# Mutational analysis of a minibinder against a ClbS/DfsB family protein

The target is a ClbS/DfsB family four-helix bundle protein from Candidatus Saccharibacteria.

Target sequence: MPIPAHKSALQHAIRHECAALWPLLEAAAPWADELVLPGQIKGTMMNPHQLASYLLGWATTVLEWGSEYHQTHMVPTIITTGYGAVAQKFYMQYADIAYGAVLTKLDEAVAAIDQLIEQTSEDDLYRVVWYRTKTSGREYTMARIIELNTVAPLRNAHGRLRKAMEEREDEHATKRSFA

Starting binder sequence: SLEEFIRRFEAMSPKRQRYALIFLAAFLLAGGDGDDDSENDQLAKFLKSLVGDPDINAALDFAIEFYRYIKKELQ

This is the structural model for those sequences.
């Protein structure tokens, strides 16, 4: 997928996907620990609490990488493997934090990412390579790393959560018609 | 050795055992570690930096060691 072409487009994409997802995150609150949806590893499951924790974990990681870059003027070491274990760790990290508080933290983290982008130059975002794949040599800029850990997961979360909630409503409609 | 991993696992509390199985399954299902020791060390350091809970971190350490053992034995 092509990334947003410039700084303001990236900020807009994050805001857009967050705004699309947010009503579903709020609507899921009554069954945040019960509703089952596909997890981050094919064949595994998660609930909305874990989904929000996953998003928060990556948003926080992006902020830490951005801060390290600005403080040291060196590209941070990013995570390029083990995403299943990372997801499990994020679930565990926020397991004892109430769903509403996780959402508040996520909202704050997304706003902080907007500020990170605002204070980062176009050259730093779009010309500095943060990661190069070993096999194909494909280059990933800071903007691409931000997009992969914000825009893409927010869009994916929206699709997964919408589908799971639709399936729940279909099940409830079926049970009411048999009553 | 496998016997040593089994003994270490059996000595864990049920809570730590649960975490160890979750992490081990995540590594096995996702192909979780990178191809070289440097990437695996960086992943381990990152994962341990996220939470200060000793049970989670001890379970993670065990799961990484056991996963590396399993991967080596399957080659």
């Amino acid at each position: 997928m092509p990334i947003p072409a410039h700084k303001s487009a990236l900020q807009h994409a994050i805001r857009h996907e967050c705004a699309a997802l947010w009503p579903l995150l709020e609507a899921a609150a009554p069954w945040a620990d019960e509703l089952v949806l596909p997890g981050q590893i094919k064949g595994t499951m998660m609930n909305p609490h874990q989904l929000a924790s996953y998003l928060l974990g990556w948003a926080t990681t992006v902020l830490e990488w951005g801060s390290e870059y600005h403080q040291t003027h060196m590209v941070p070491t990013i995570i390029t493997t083990g995403y299943g274990a990372v997801a499990q760790k994020f679930y565990m990290q926020y397991a004892d934090i109430a769903y509403g508080a996780v959402l508040t933290k996520l909202d704050e983290a997304v706003a902080a990412i907007d500020q990170l982008i605002e204070q980062t130059s176009e050259d730093d975002l779009y010309r500095v390579v943060w990661y190069r794949t070993k096999t194909s040599g494909r280059e990933y800029t800071m903007a691409r790393i931000i997009e992969l850990n914000t825009v893409a997961p927010l869009r994916n979360a929206h699709g997964r959560l919408r589908k799971a909630m639709e399936e729940r409503e279909d099940e409830h409609a079926t049970k009411r018609s048999f009553a | 050795s496998l016997e040593e991993f089994i003994r270490r696992f059996e000595a864990m509390s049920p809570k730590r055992q649960r975490y160890a199985l979750i992490f081990l399954a995540a590594f096995l299902l996702a192909g979780g570690d990178g191809d070289d020791d440097s990437e695996n060390d960086q992943l381990a350091k990152f994962l341990k930096s996220l939470v200060g809970d000793p049970d989670i971190n001890a379970a993670l350490d065990f799961a990484i060691e056991f996963y590396r053992y399993i991967k080596k034995e399957l080659q």

All structures and changes in binding described here are computed predictions, not measurements.

## 1. L29I

Leu29, in binder helix 2, rests against Ile41 in a target loop. Predicted affinity following L29I is maintained relative to the starting design, which remains the template (the best design so far). Ile29 has no persistent contact with the target, suggesting that the leucine contact contributes little.

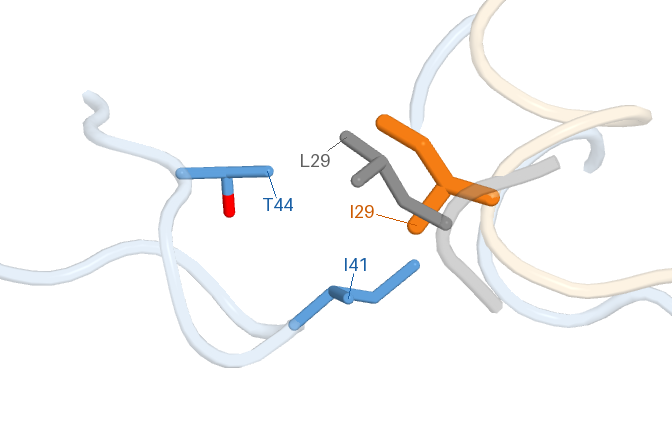
L29I near target Ile41 and Thr44, with the old side chain in gray, the new one in orange and target residues in blue. Only one of the repeated predictions is pictured each time, with dashes for its possible hydrogen bonds; the text counts only contacts that most of the models share.

## 2. D36E

Asp36, in the binder loop between helices 2 and 3, forms a salt bridge with target Lys134. Predicted binding after D36E is worse than that of the template, and the variant cannot be placed reliably on the target. Since the charge is conserved, the extra methylene may position the carboxylate less well.

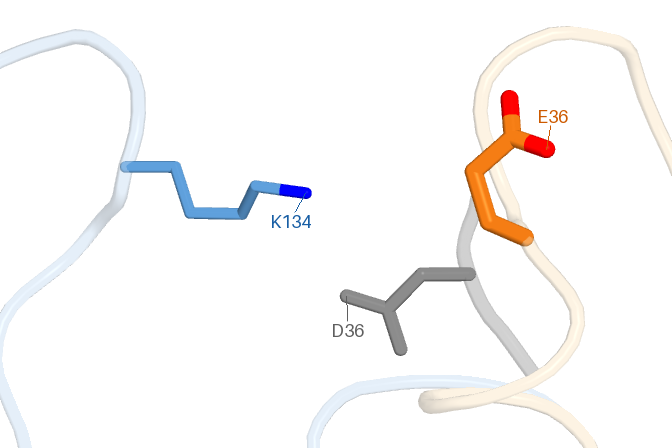
D36E and target Lys134.

## 3. L43F

Leu43, in binder helix 3, lies against the target loop residues Ile79 and Gly82. The model suggests that L43F leaves affinity much lower than before, and it finds no dependable binding arrangement. Glycine lets a partner approach the backbone closely, and a rigid ring probably suits this close fit less well than leucine does.

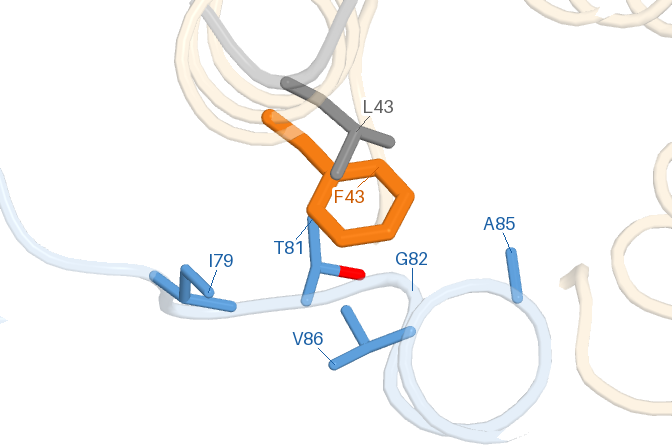
L43F with target Ile79, Thr81, Gly82, Ala85 and Val86.

## 4. L47Q

Leu47, in binder helix 3, contacts target Ala85, Val86 and Lys89 and has a backbone hydrogen bond to Lys89. Predicted affinity following L47Q decreases sharply relative to the template. The variant's placement is uncertain, but a polar amide is likely a poor partner for the nonpolar surface of this target helix.

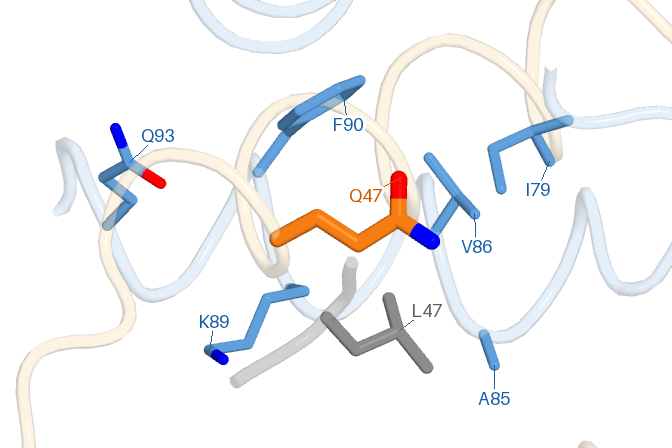
L47Q, overlaid on the template's pose, with target Ala85, Val86, Lys89 and neighboring residues.

## 5. L43W

This mutation puts tryptophan in place of the binder leucine that meets target Ile79 and Gly82. Computed binding after L43W is far worse than that of the template, with no well-defined complex. Together with L43F, the result suggests that aromatic bulk is hard to accommodate here.

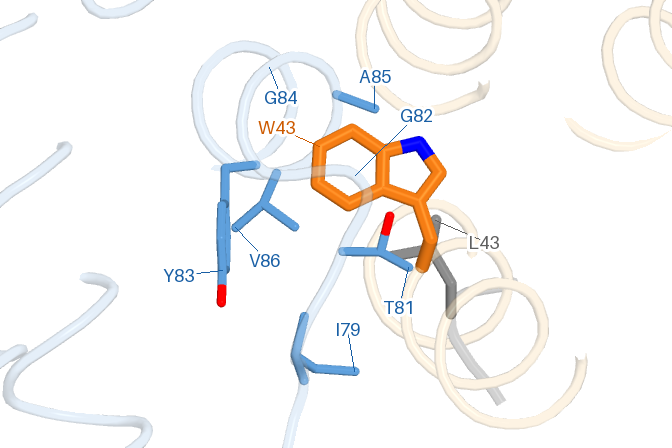
L43W, overlaid on the template's pose, with target Ile79 and the stretch from Thr81 to Val86.

## 6. L29V

Valine shortens the binder side chain that touches target Ile41. The model suggests that L29V leaves affinity about where it was, and the template is unchanged. Val29 makes no lasting target contact, and binder Phe23 loses its contact with target Gln88. As with L29I, the interaction between position 29 and Ile41 appears dispensable.

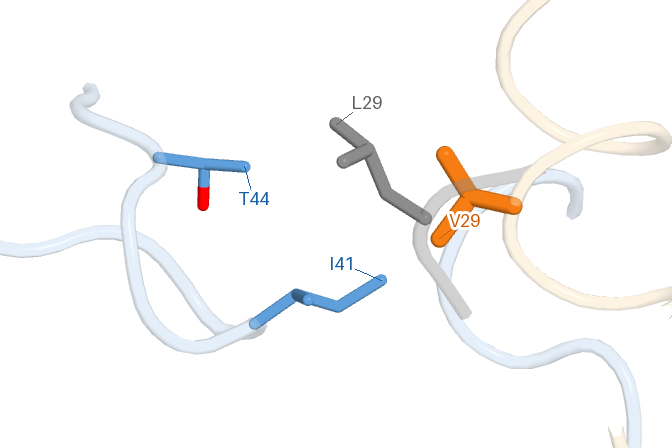
L29V near target Ile41 and Thr44.

## 7. F23P

Phe23, in binder helix 2, lies across target Gln88, Lys89 and Met92. Predicted affinity following F23P falls steeply relative to the template, and no reliable pose emerges. Proline removes a broad nonpolar surface and lacks the backbone NH needed for helical hydrogen bonding, so both lost packing and a distorted helix may contribute.

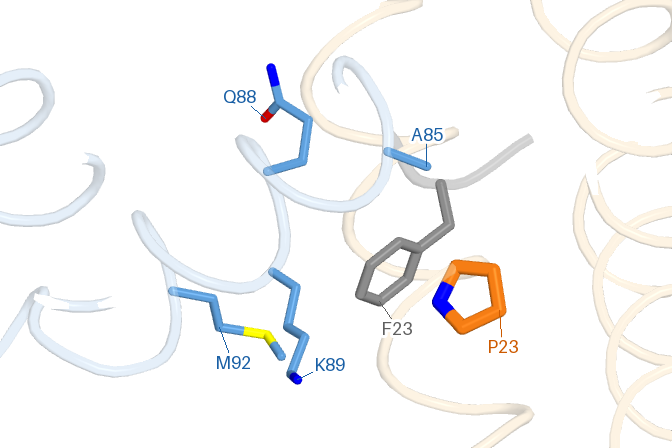
F23P with target Ala85, Gln88, Lys89 and Met92.

## 8. F46W/L47E

In binder helix 3, Phe46 contacts target Thr61, Ile79 and Val86, while Leu47 contacts Ala85, Val86 and Lys89. Predicted binding after F46W/L47E is much worse than that of the template, and the binder's position is unresolved. Burying a charge at position 47 is probably costly, consistent with L47Q, but the effect of the larger ring at position 46 cannot be separated from it.

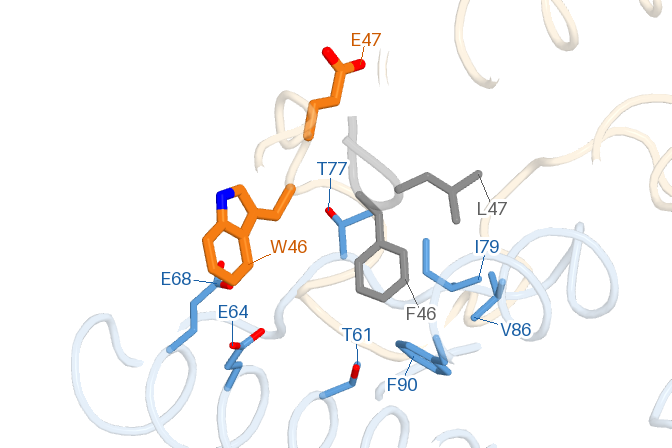
F46W/L47E, overlaid on the template's pose, with target Thr61, Ile79, Val86, Phe90 and nearby residues.

## 9. V51S

Val51, in the loop after binder helix 3, only grazes target Lys89 and Gln93. The model suggests that V51S leaves affinity higher than before, and the variant becomes the template.

Ser51 has the same marginal contacts. Elsewhere, binder Phe46 gains a contact with target Phe90, while binder Phe23 loses one with target Gln88. The benefit may be indirect, with a small polar residue in the loop allowing helix 3 to settle more favorably.

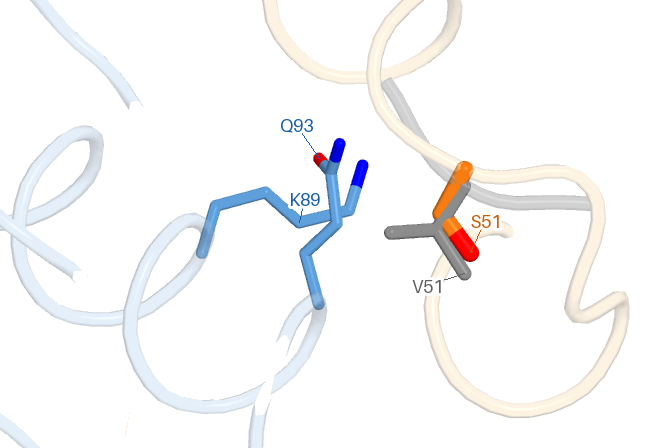
V51S near target Lys89 and Gln93.

## 10. L50M

Leu50, at the end of binder helix 3, sits against target Lys89 and Phe90 and, in this template, has a backbone hydrogen bond to Gln93. Predicted affinity following L50M decreases relative to the template, and the modelled arrangement is unreliable. Methionine is also hydrophobic, but its flexible, unbranched chain may fill the site less well.

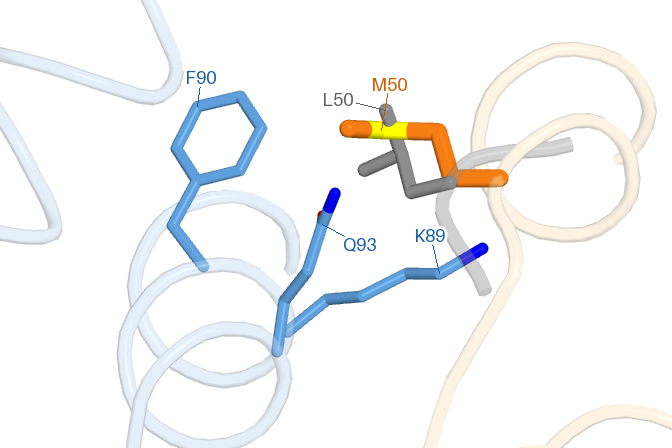
L50M with target Lys89, Phe90 and Gln93.

## 11. F27S

Phe27, in binder helix 2, covers target Ala85. Computed binding after F27S is far worse than that of the template, with no convincing placement on the target. A small polar side chain probably leaves the alanine uncovered, and it may also weaken packing within the binder.

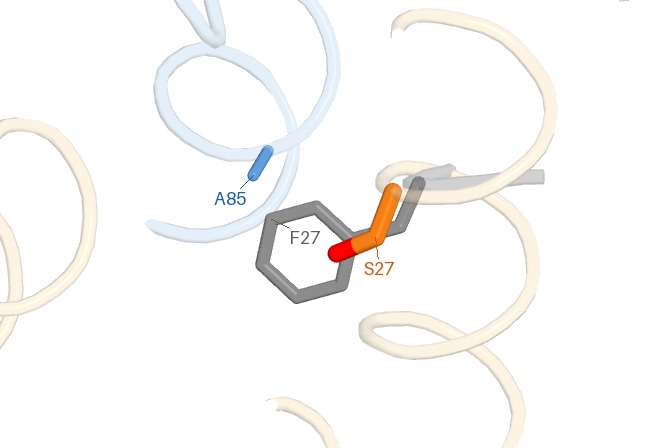
F27S, overlaid on the template's pose, with target Ala85.

## 12. D33E

Asp33, in the loop between binder helices 2 and 3, makes only glancing contact with target Thr81. The model suggests that D33E leaves affinity higher than before, so the mutation joins V51S in the template.

Glu33 likewise just brushes Thr81, and binder Leu50 gains a backbone hydrogen bond to target Lys89. The local contacts do not explain the gain. The same substitution is unfavorable at position 36, where the aspartate has a salt-bridge partner.

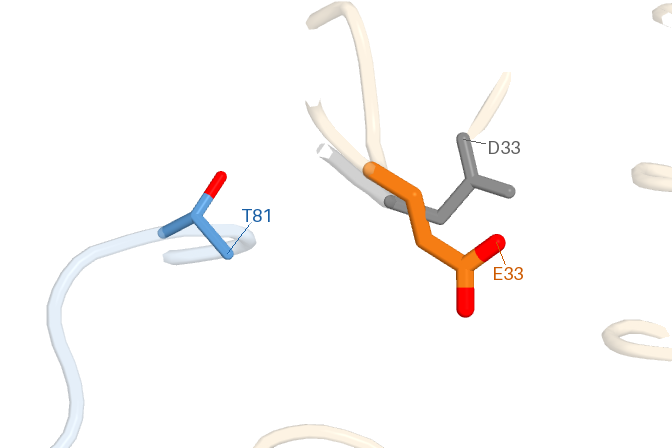
D33E near target Thr81.

## 13. A44M/I56Q

Ala44, in binder helix 3, has no persistent target contact, whereas Ile56, in helix 4, leans on target Lys89 and Met92. Predicted affinity following A44M/I56Q increases relative to the template, and both mutations are carried forward.

Met44 also stays clear of the target. Gln56 keeps the Met92 contact and hydrogen-bonds to Lys89. Binder Glu33 and Gly34 gain backbone hydrogen bonds to target Thr81, binder Ala26 shifts from target Ala85 to Gly84, and binder Leu50 loses its backbone bond to Lys89. Glutamine plausibly suits a site that pairs a methionine with a charged amine, but neither mutation is tested alone, so the gain cannot be assigned to either.

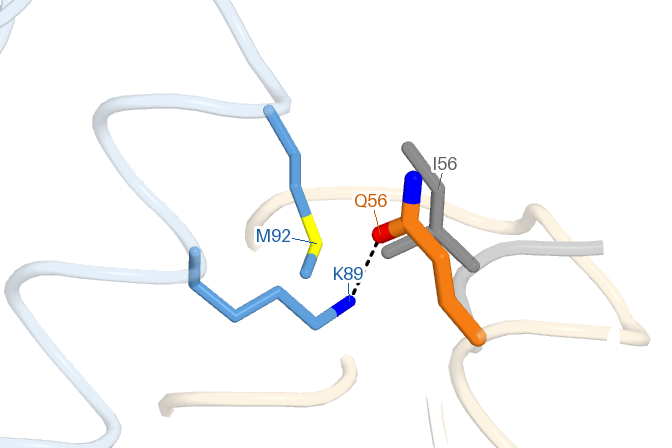
I56Q with target Lys89 and Met92.

## 14. I22V

Ile22, in binder helix 2, contacts target Gln88 and Met92. Predicted binding after I22V is on par with that of the template, which is retained. Val22 reaches the same residues, so the extra carbon of isoleucine appears unnecessary.

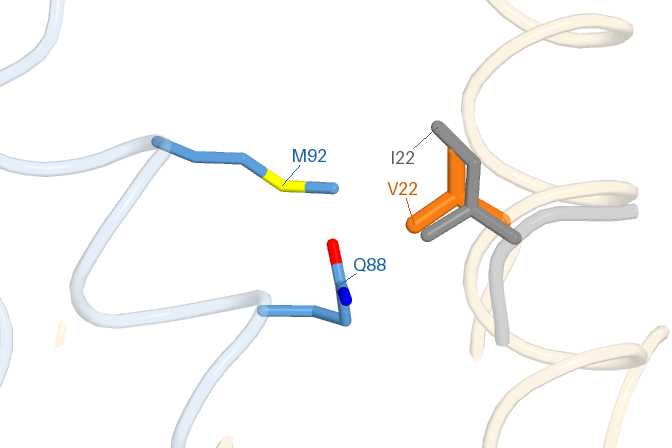
I22V with target Gln88 and Met92.

## 15. D36L

In the current template, the binder's loop residue Asp36 lies against target Lys134 and forms a salt bridge with it. The model suggests that D36L leaves affinity lower than before.

Leu36 loses Lys134 and only skims target Thr81 and Gly82. The backbone bonds from binder Glu33 and Gly34 to Thr81 disappear, as does a contact between binder Ala30 and target Ile41, while binder Ala26 regains target Ala85. Taken with D36E, this suggests that both the charge and the short reach of aspartate help hold the loop in place.

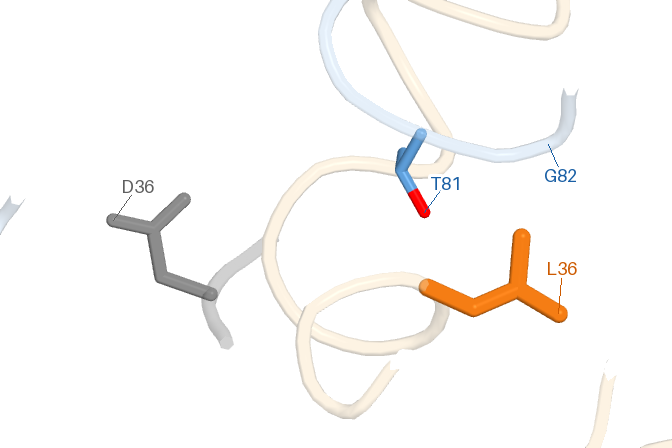
D36L near target Thr81 and Gly82, with the template binder overlaid on the variant's pose.

## 16. L50S/Q56I

Binder Leu50 contacts target Lys89 and Phe90, and binder Gln56 hydrogen-bonds to Lys89 while touching Met92. Predicted affinity following L50S/Q56I decreases relative to the template.

Ser50 makes no stable target contact, and the restored Ile56 touches only Met92. The binder also loses its backbone bonds to target Thr81 and the contact of Phe23 with target Gln88, although Ala26 regains target Ala85. Both mutations remove interactions with Lys89, and either could account for the decline.

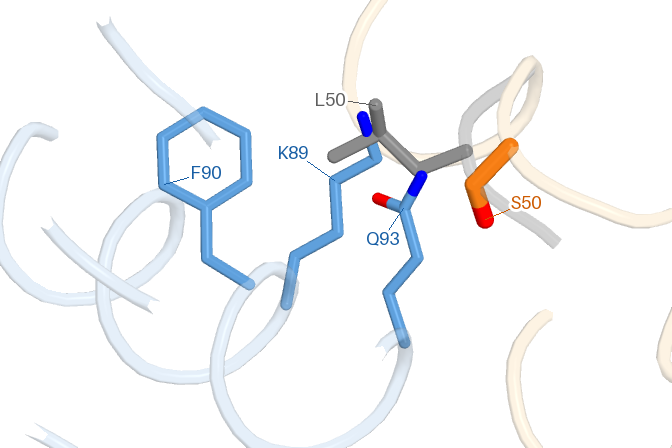
L50S with target Lys89, Phe90 and Gln93.

## 17. N57E

Asn57, in binder helix 4, hydrogen-bonds to target Lys89. Computed binding after N57E is far worse than that of the template.

Glu57 does form a salt bridge with Lys89. Binder Leu50 and Ser51 also gain backbone bonds to that lysine, and binder Ala26 regains target Ala85. However, binder Gln56 loses its hydrogen bond to Lys89, and the binder loop loses its backbone bonds to target Thr81. The ion pair may not repay the cost of desolvating a carboxylate and rearranging the surrounding bonds.

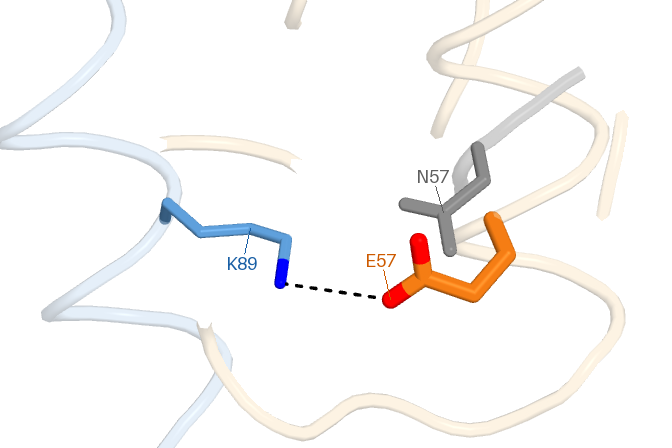
N57E and target Lys89.

## 18. L43F/L50S

In helix 3 of the current template, Leu43 contacts target Thr81 and Gly82, and Leu50 contacts Lys89 and Phe90. The model suggests that L43F/L50S leaves affinity lower than before, and neither mutation is kept.

Phe43 spreads over target Ile79, Thr81, Gly82 and Val86, while Ser50 only grazes Lys89 and Gln93. Binder Phe46 gains a backbone bond to Lys89. In helix 2, Phe23 loses target Gln88 and Lys89, and Ala26 moves from target Gly84 to Ala85. The ring can therefore fit in this background, though possibly at the expense of helix 2 packing. Its effect cannot be separated from the loss of Leu50.

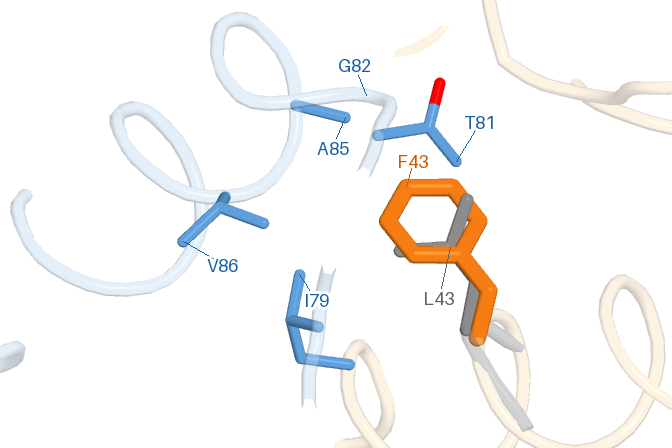
L43F with target Ile79, Thr81, Gly82, Ala85 and Val86.

## Final design and requirements of the target

The best design is variant 13, which carries D33E/A44M/V51S/I56Q. It is predicted to bind far better than the starting design, and its interface is modelled with confidence.

Final binder sequence: SLEEFIRRFEAMSPKRQRYALIFLAAFLLAGGEGDDDSENDQLMKFLKSLSGDPDQNAALDFAIEFYRYIKKELQ

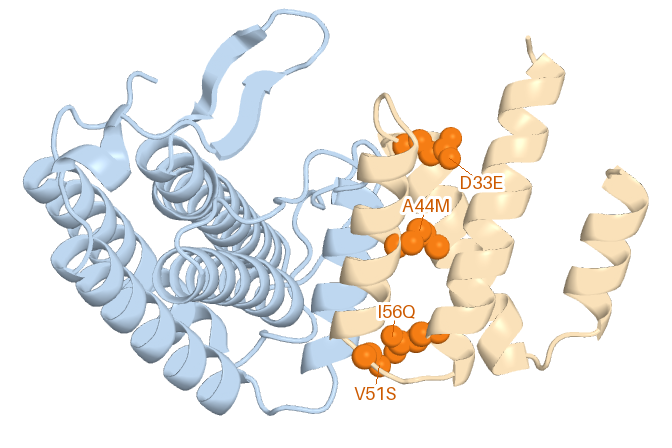
The final complex, with the target in pale blue, the binder in pale orange and side chains that differ from the start as orange spheres.

The predictions favor a hydrophobic binder face against the target helix running from Gly84 to Gln93 and the loop before it. Binder Phe23 and Phe27 provide broad rings over target Ala85, Gln88, Lys89 and Met92. Leucines at binder positions 43, 47 and 50 are preferred to every replacement tried. Binder Phe46 lies among them, contacting target Thr61, Ile79, Val86 and Phe90, although it is never varied alone.

Around this core, the predictions favor specific polar groups: a short acidic side chain at binder position 36 for target Lys134, and the neutral amide of binder Asn57 for target Lys89. Binder Gln56 also bonds to Lys89, but its benefit is seen only together with Met44. Serine at position 51 and glutamate at 33 are favored despite little side-chain contact with the target. Positions 22 and 29 tolerate the branched aliphatic replacements tried.

The changes to avoid, according to the predictions, are aromatic bulk at binder position 43, polar or charged groups at 47, proline at 23, serine at 27, replacement of Leu50, a longer or uncharged side chain at 36, and glutamate at 57, even though it pairs with Lys89.